The target is a bacterial putative nuclease containing a PIN domain, a potential toxin-antitoxin system component.

Target sequence: MKLLLDQNLSRRLLPVLEEAFPGSRHVVQLGMEQASDIAIWEYAAANDFVIATRDRDFLERSVLLGHPPKILQIRLGNCGVQAVADLLLRHRVVLGEFGVDPDKAYLLLP

Starting minibinder sequence: QVSLEEAFRFSKEIMDRWLNRLANGEPLVLTGKETKIYETINAYAGSESLADLERLRRAYEDYRA

In silico complex, binder last:
Amino acid sequence: MKLLLDQNLSRRLLPVLEEAFPGSRHVVQLGMEQASDIAIWEYAAANDFVIATRDRDFLERSVLLGHPPKILQIRLGNCGVQAVADLLLRHRVVLGEFGVDPDKAYLLLP
Amino acid sequence: QVSLEEAFRFSKEIMDRWLNRLANGEPLVLTGKETKIYETINAYAGSESLADLERLRRAYEDYRA
Repeated sequence: MKLLLDQNLSRRLLPVLEEAFPGSRHVVQLGMEQASDIAIWEYAAANDFVIATRDRDFLERSVLLGHPPKILQIRLGNCGVQAVADLLLRHRVVLGEFGVDPDKAYLLLP
Repeated sequence: QVSLEEAFRFSKEIMDRWLNRLANGEPLVLTGKETKIYETINAYAGSESLADLERLRRAYEDYRA
């Protein structure tokens, strides 16, 4: 499973996630840091990314458009990069299962 | 989209499961249909400042009253 990190997540996550989630990218690396949510959505769908984000902006879009892409919403509030990384690594198995299950669309962490 | 009454009628057993998982800090993994129900209930609860657990609990309790 590879993640496309939205601008509300730190690109400093990428080195920590490389082994567990190879091929993950941040919107800054793609020049999409100011792209619309629809542009990010379409890119993720076309390139087999799961969108990782802190907010609910993709919830309504997931309901309206379905998957792909699948959405991972990280509900940890004001926390640092390490806390987010630890959360993702702690749930690596559940996230892997989510990524391959054709019936699953949206995941809330924690 | 589903109505609020329809979401709660279909989802009583689902709501109990969701509340238990959220209370235990466990991931909530949703199908497309469940995502529609979750969005509907979450929109009803309204407050962005509340944790998702408390928002869902309030919506469920309000519906039952």

All structures and binding changes described here are computed predictions, unconfirmed by measurement.

Trial 1 makes Thr31Val/Glu39Tyr in the starting binder and is predicted to be very harmful. Beforehand, Thr31 on the binder's strand rests against target Asp103, while Glu39 in its second helix lies against target Leu59, Glu60 and Val63. The variant cannot be placed reliably on the target, so there are no new contacts to inspect, and neither mutation can be blamed alone. The starting design remains the current lead.

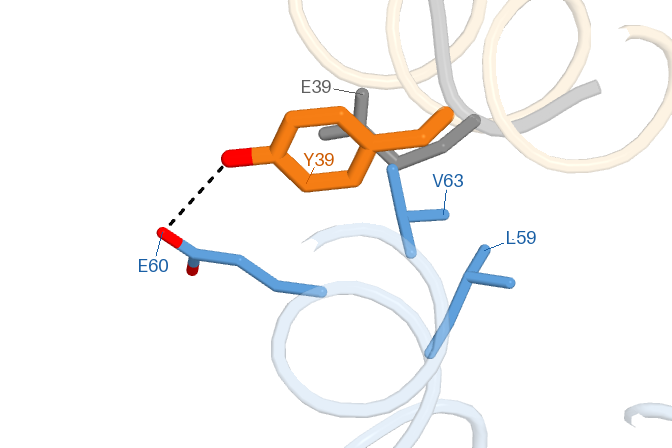
Glu39Tyr beside target Leu59, Glu60 and Val63, with the old side chain in gray, the new one in orange and target residues in blue. Dashes in these pictures mark polar contacts in a single prediction; the discussion ignores those that don't recur across predictions.

Trial 2, Gly25Tyr/Leu28Phe, is also predicted to be very harmful. Binder Leu28 holds target Leu108 through both a backbone hydrogen bond and packing, and binder Gly25 grazes target Pro110. No dependable binding mode remains. A phenyl ring may crowd the paired strands, or the binder's loop may need glycine's flexibility.

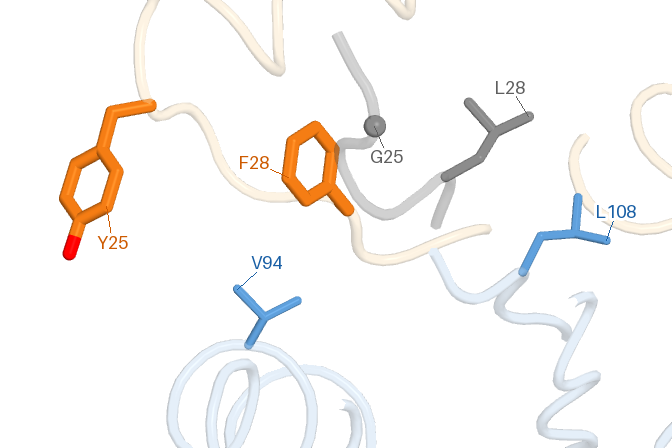
Leu28Phe and Gly25Tyr, overlaid on the earlier design's pose, with target Val94 and Leu108.

Leu28Ile/Thr31Ile, in trial 3, is predicted to be strongly harmful. The original residues touch target Leu108 and Asp103, respectively, whereas the variant's position is uncertain. Isoleucine is about as hydrophobic as leucine but branches closer to the backbone, so shape may matter at position 28. The loss of threonine's hydroxyl next to a charged target loop is another candidate.

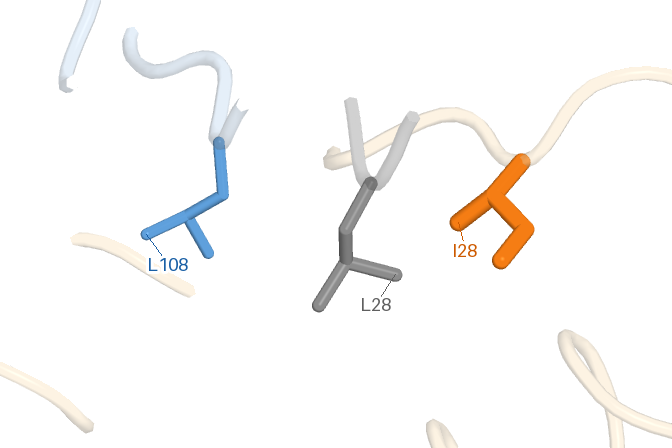
Leu28Ile next to target Leu108, superimposed on the earlier design's pose.

Trial 4 combines Leu22Met/Leu28Phe/Gly32His/Tyr38Trp and is predicted to be very harmful. In the current lead, Tyr38 bridges target Leu59 and Leu108, Leu22 brushes target Arg75, and Gly32 skims target Asp103 and Ala105. The variant yields no trustworthy complex. Added bulk is a plausible cause, and this is the second such result involving Leu28Phe.

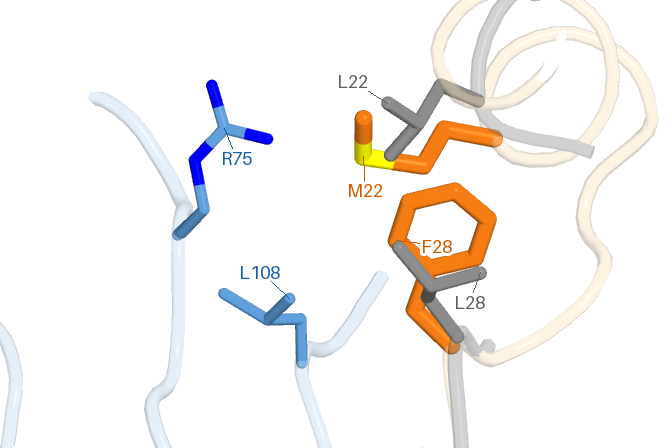
Leu28Phe and Leu22Met with target Arg75 and Leu108.

In trial 5, Leu28His/Lys36Glu/Glu48Thr/Arg55Ala is predicted to be severely harmful. Removing binder Arg55 should ease repulsion from target Arg56, which binder Glu48 only brushes. However, the set also puts a polar ring where leucine meets target Leu108 and reverses the charge that rests on target Val63. With no settled placement for the variant, these effects cannot be separated.

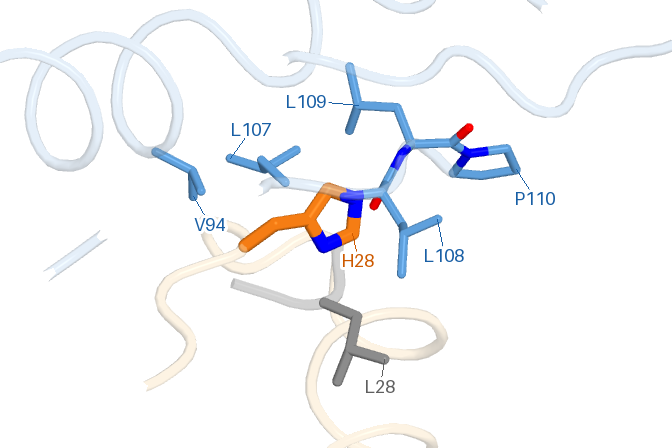
Leu28His, laid over the earlier design's pose, with target Val94 and Leu107 through Pro110.

Trial 6 introduces Gln1Trp/Thr35Gln/Lys36Val/Asp52Tyr, which is predicted to be very harmful. Binder Thr35 and Lys36 originally sit against target Tyr106 and Val63, respectively, while binder Asp52 is peripheral and Gln1 has no lasting contact. Again the bound arrangement becomes uncertain. The second helix may fit less well, since glutamine is longer than threonine and valine is a poor helix former.

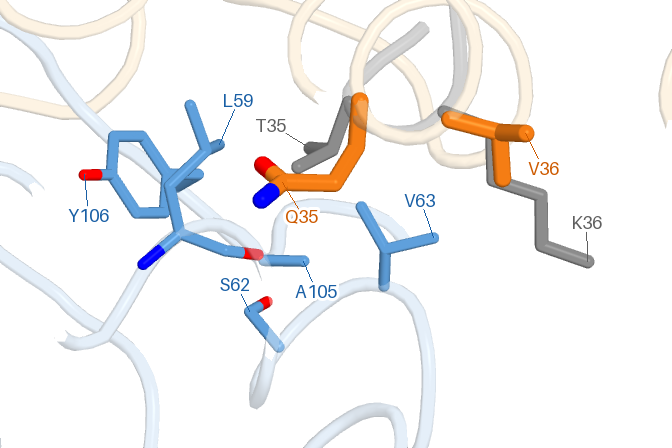
Thr35Gln and Lys36Val, overlaid on the earlier design's pose, near target Leu59, Val63 and Tyr106.

Trial 7 introduces Phe8Glu/Ser11Ala/Glu39Tyr/Asn42Ser, which is predicted to be very helpful. Binder Glu39 holds a negative charge close to target Glu60. Tyrosine removes that charge, forms a hydrogen bond to Glu60 and offers an aromatic surface to target Leu59 and Val63. Binder Ser42 preserves asparagine's hydrogen bond to target Arg56, binder Leu22 gains packing against target Leu108, and binder positions 8 and 11 have no steady contact.

Tyr39 is the most plausible source of the gain, although it is not isolated. It also appears in trial 1, suggesting either that Thr31Val does the damage there or that tyrosine needs its present companions. All four mutations are carried forward in the current lead.

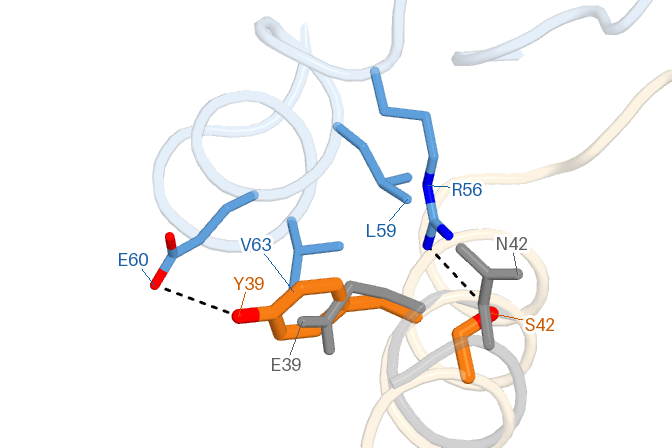
Glu39Tyr and Asn42Ser with target Arg56, Leu59, Glu60 and Val63.

Thr31Ser/Arg55Lys, in trial 8, is predicted to be helpful. Binder Thr31 presses against target Asp103 and Lys104, whereas serine only grazes them and Ala105. Binder position 55 has no steady contact before or after, and binder Leu22 now reaches target Pro110. Dropping a methyl group while keeping the hydroxyl may let the binder settle better, so a lighter local contact need not be a loss. Both mutations join the current lead.

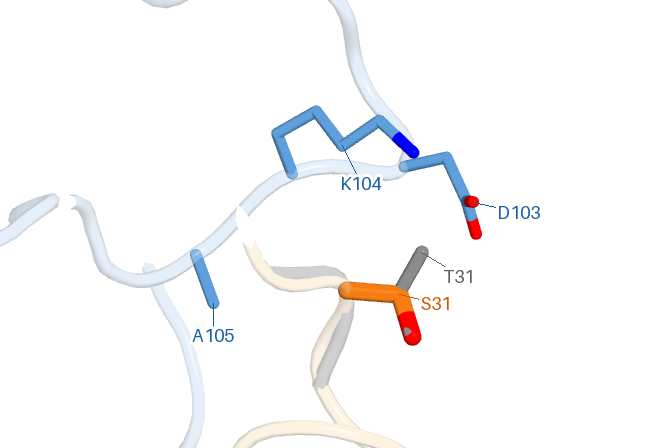
Thr31Ser beside target Asp103, Lys104 and Ala105.

Trial 9, Glu26Val/Tyr39Phe, is predicted to be harmless, with essentially no change. Binder Phe39 still covers target Leu59, Glu60 and Val63 but cannot make the hydrogen bond. Binder position 26 loses its faint touch on target Pro110, and binder Pro27 loses its packing with target Val94. The hydroxyl thus looks dispensable, suggesting that the ring and the absence of negative charge matter more. The current lead is kept.

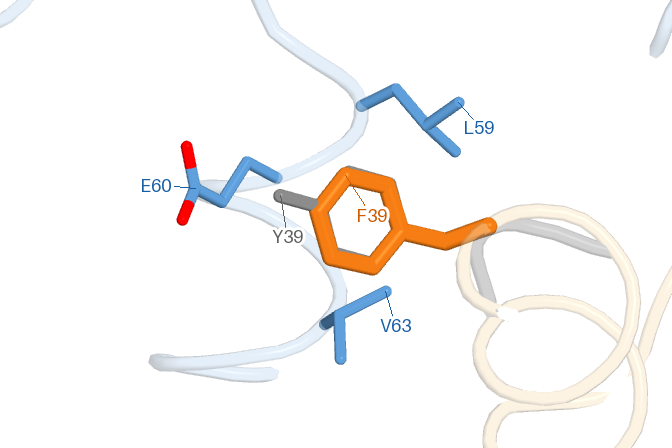
Tyr39Phe against target Leu59, Glu60 and Val63.

In trial 10, Leu22Ile/Glu26Leu/Glu34Arg/Lys36Arg is predicted to be very harmful. Binder Leu22 nestles against target Arg75, Leu108 and Pro110, but isoleucine keeps only Arg75. Contacts at the other three positions are unchanged. The lost hydrophobic packing is therefore the likeliest explanation, even though leucine and isoleucine differ only in their branching.

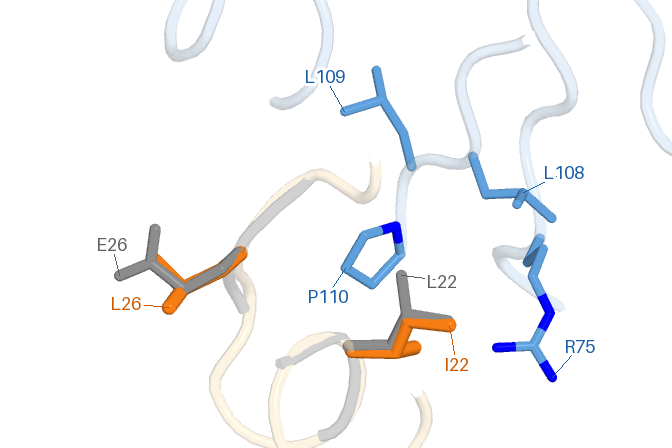
Leu22Ile and Glu26Leu with target Arg75, Leu108, Leu109 and Pro110.

Leu22Arg/Val29Ser/Leu30Ala/Thr35Tyr makes up trial 11 and is predicted to be severely harmful. Binder Val29 normally meets target Phe98, Lys104 and Leu107. Binder Leu30 lies against target Tyr106 and Leu108 and forms backbone hydrogen bonds with Ala105 and Tyr106. The variant has no reliable docked position, perhaps because it trims both strand side chains while adding charge at position 22 and bulk at position 35.

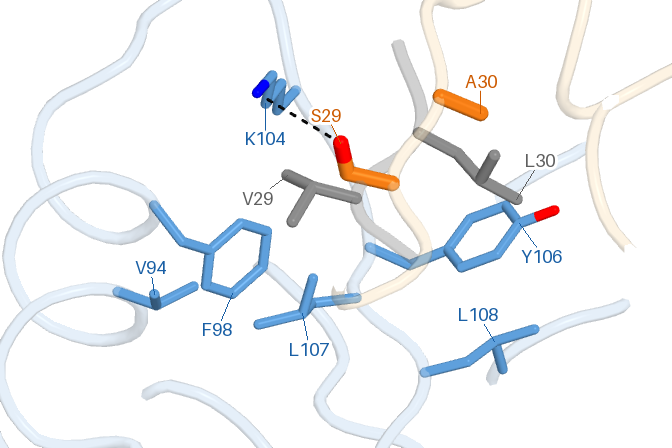
Leu30Ala and Val29Ser near target Phe98, Lys104, Tyr106, Leu107 and Leu108.

Trial 12 tests Ser31Thr/Ser42Pro/Lys55Arg/Glu61Leu, a set predicted to be very harmful. It undoes trial 8: binder Thr31 again leans on target Asp103, and binder Leu22 loses target Pro110. Binder Pro42 brushes target Arg56, as serine does in the current lead, but proline lacks a backbone amide hydrogen and may distort the second helix. Binder position 61 makes no steady contact either way.

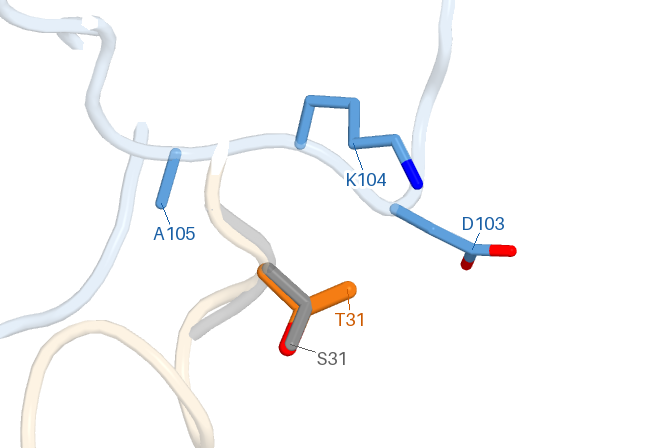
Ser31Thr beside target Asp103, Lys104 and Ala105.

With Leu30Phe/Lys36Phe/Tyr38Trp/Ser42Gln, trial 13 is predicted to be strongly harmful. Binder Phe30 retains the backbone hydrogen bonds but loses target Leu108, and binder Leu22 loses its packing with all three partners. Binder Phe36 and Trp38 keep the old contacts, and Gln42 touches only lightly. New contacts, from binder Thr35 to target Val63 and binder Glu48 to target Gln73, evidently do not compensate. The larger rings may push the binder's first helix away from the target.

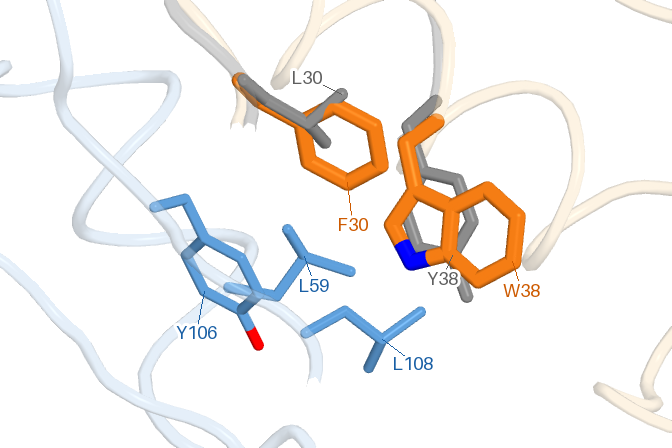
Leu30Phe and Tyr38Trp with target Leu59, Tyr106 and Leu108.

Val29Glu/Lys36Arg, in trial 14, is predicted to be harmless but no improvement. Binder Glu29 keeps valine's contacts with target Phe98, Lys104 and Leu107, and binder Arg36 stays on target Val63. Glutamate's methylene groups may supply the packing while the nearby target lysine accommodates its charge. Binder Leu22 loses target Pro110 and binder Leu30 loses target Leu108, so neither contact seems essential. The current lead is unchanged.

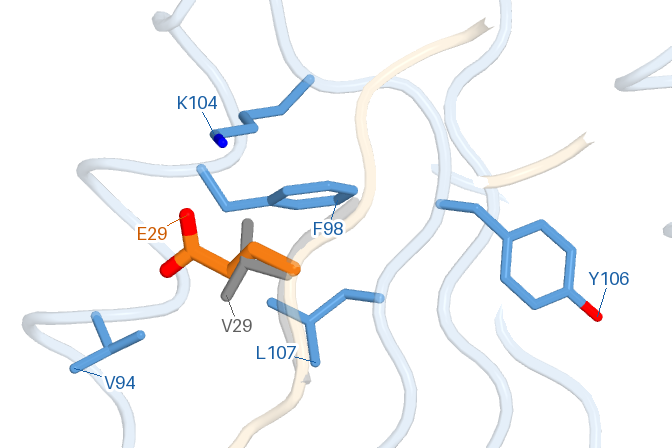
Val29Glu among target Val94, Phe98, Lys104, Tyr106 and Leu107.

Trial 15, Glu26Ala/Lys36Arg/Tyr38Gln/Tyr39Phe, is predicted to be harmful. Binder Gln38 still reaches target Leu59 and Leu108, Phe39 gives up the hydrogen bond to target Glu60, and binder Pro27 loses target Leu109. Because Arg36 and Phe39 are tolerated in earlier trials, suspicion falls on the other two mutations. A flexible polar amide probably covers two leucines less well than a ring does, though Glu26Ala may contribute.

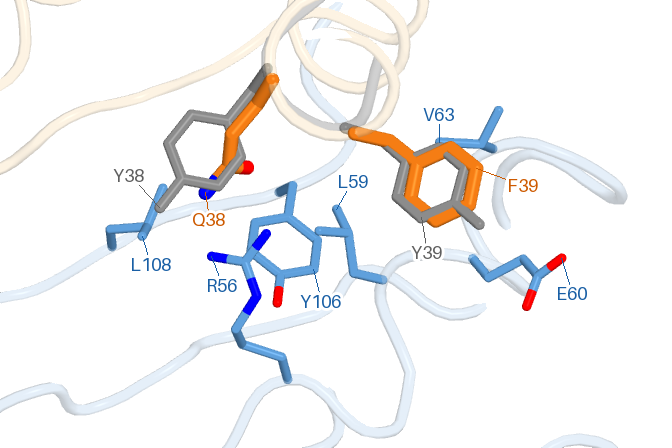
Tyr39Phe and Tyr38Gln near target Leu59, Glu60, Val63 and Leu108.

In trial 16, Leu22Val/Lys36Arg is predicted to be harmful. Valine loses leucine's contacts with target Arg75, Leu108 and Pro110, while binder Arg36 remains against target Val63. Given that trial 14 tolerates Arg36, the simplest inference is that valine is too short to reach the target from the first helix.

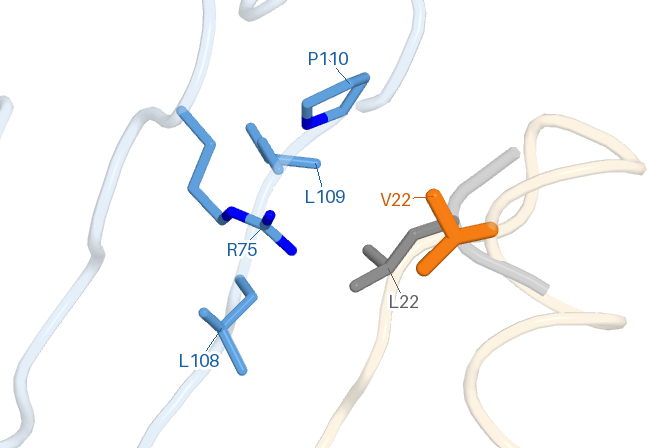
Leu22Val with target Arg75, Leu108, Leu109 and Pro110.

Trial 17 makes Gln1Ser/Ala43Val and is predicted to be harmless, leaving modelled binding about the same. Neither binder position has a lasting contact with the target before or after, which fits the neutral result. Neither mutation is carried forward.

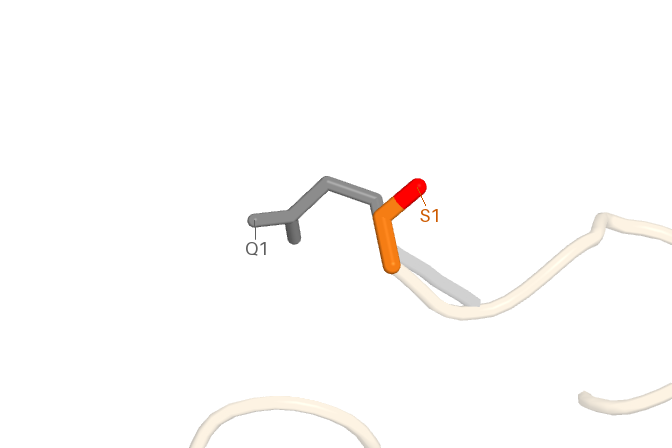
Gln1Ser, with no target residue near enough to be drawn.

Glu26Ala/Leu28Lys, in trial 18, is predicted to be very harmful. Binder Glu26 only skims target Pro110, whereas binder Leu28 pairs with target Leu108, and the variant can no longer be positioned with confidence. Ala26 is compatible with a defined complex in trial 15, so the charged lysine at a hydrophobic contact is the likelier cause.

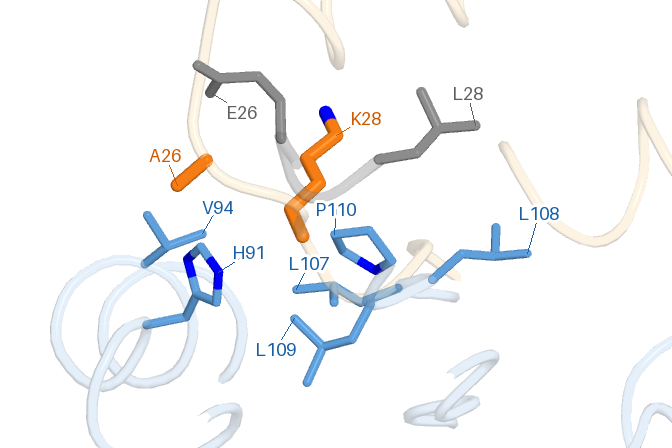
Leu28Lys and Glu26Ala, superimposed on the earlier design's pose, near target His91, Val94, Leu108 and Pro110.

The best design overall comes from trial 8 and carries Phe8Glu/Ser11Ala/Thr31Ser/Glu39Tyr/Asn42Ser/Arg55Lys. It is predicted to bind far better than the starting design, and its interface is modelled with confidence.

Final sequence: QVSLEEAERFAKEIMDRWLNRLANGEPLVLSGKETKIYYTISAYAGSESLADLEKLRRAYEDYRA

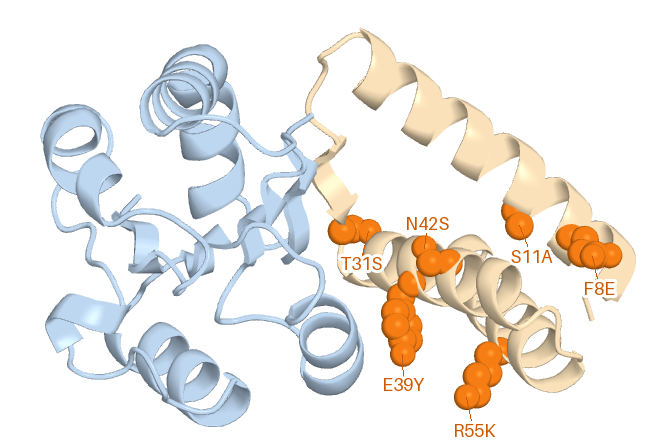
The whole final complex, with the target in pale blue, the binder in pale orange and side chains that differ from the start as orange spheres.

Against this target, the predictions favor a binder strand whose backbone pairs with target Ala105, Tyr106 and Leu108, surrounded by closely fitted hydrophobic side chains. Binder Leu22, Leu28, Leu30 and Tyr38 all converge on target Leu108. Leucine looks especially important at positions 22 and 28, where every replacement fares worse, although always alongside other mutations. Binder Pro27 extends the interface to target His91, Val94 and Leu109, and binder Thr35 covers target Tyr106.

Facing target Leu59, Glu60 and Val63, the predictions favor an uncharged aromatic ring at binder position 39, either tyrosine or phenylalanine. Small, polar serine appears to suit binder position 31. There is some freedom at binder position 29, which accepts valine or glutamate, and at 36, which accepts lysine or arginine.

The predictions argue against shortening, rebranching or charging the binder's central leucines, crowding target Leu108 with larger rings, and exchanging Tyr38 for a polar amide. Proline within the second helix and a negative charge opposite target Glu60 also look best avoided. Each of these preferences is inferred from mutations made in combination.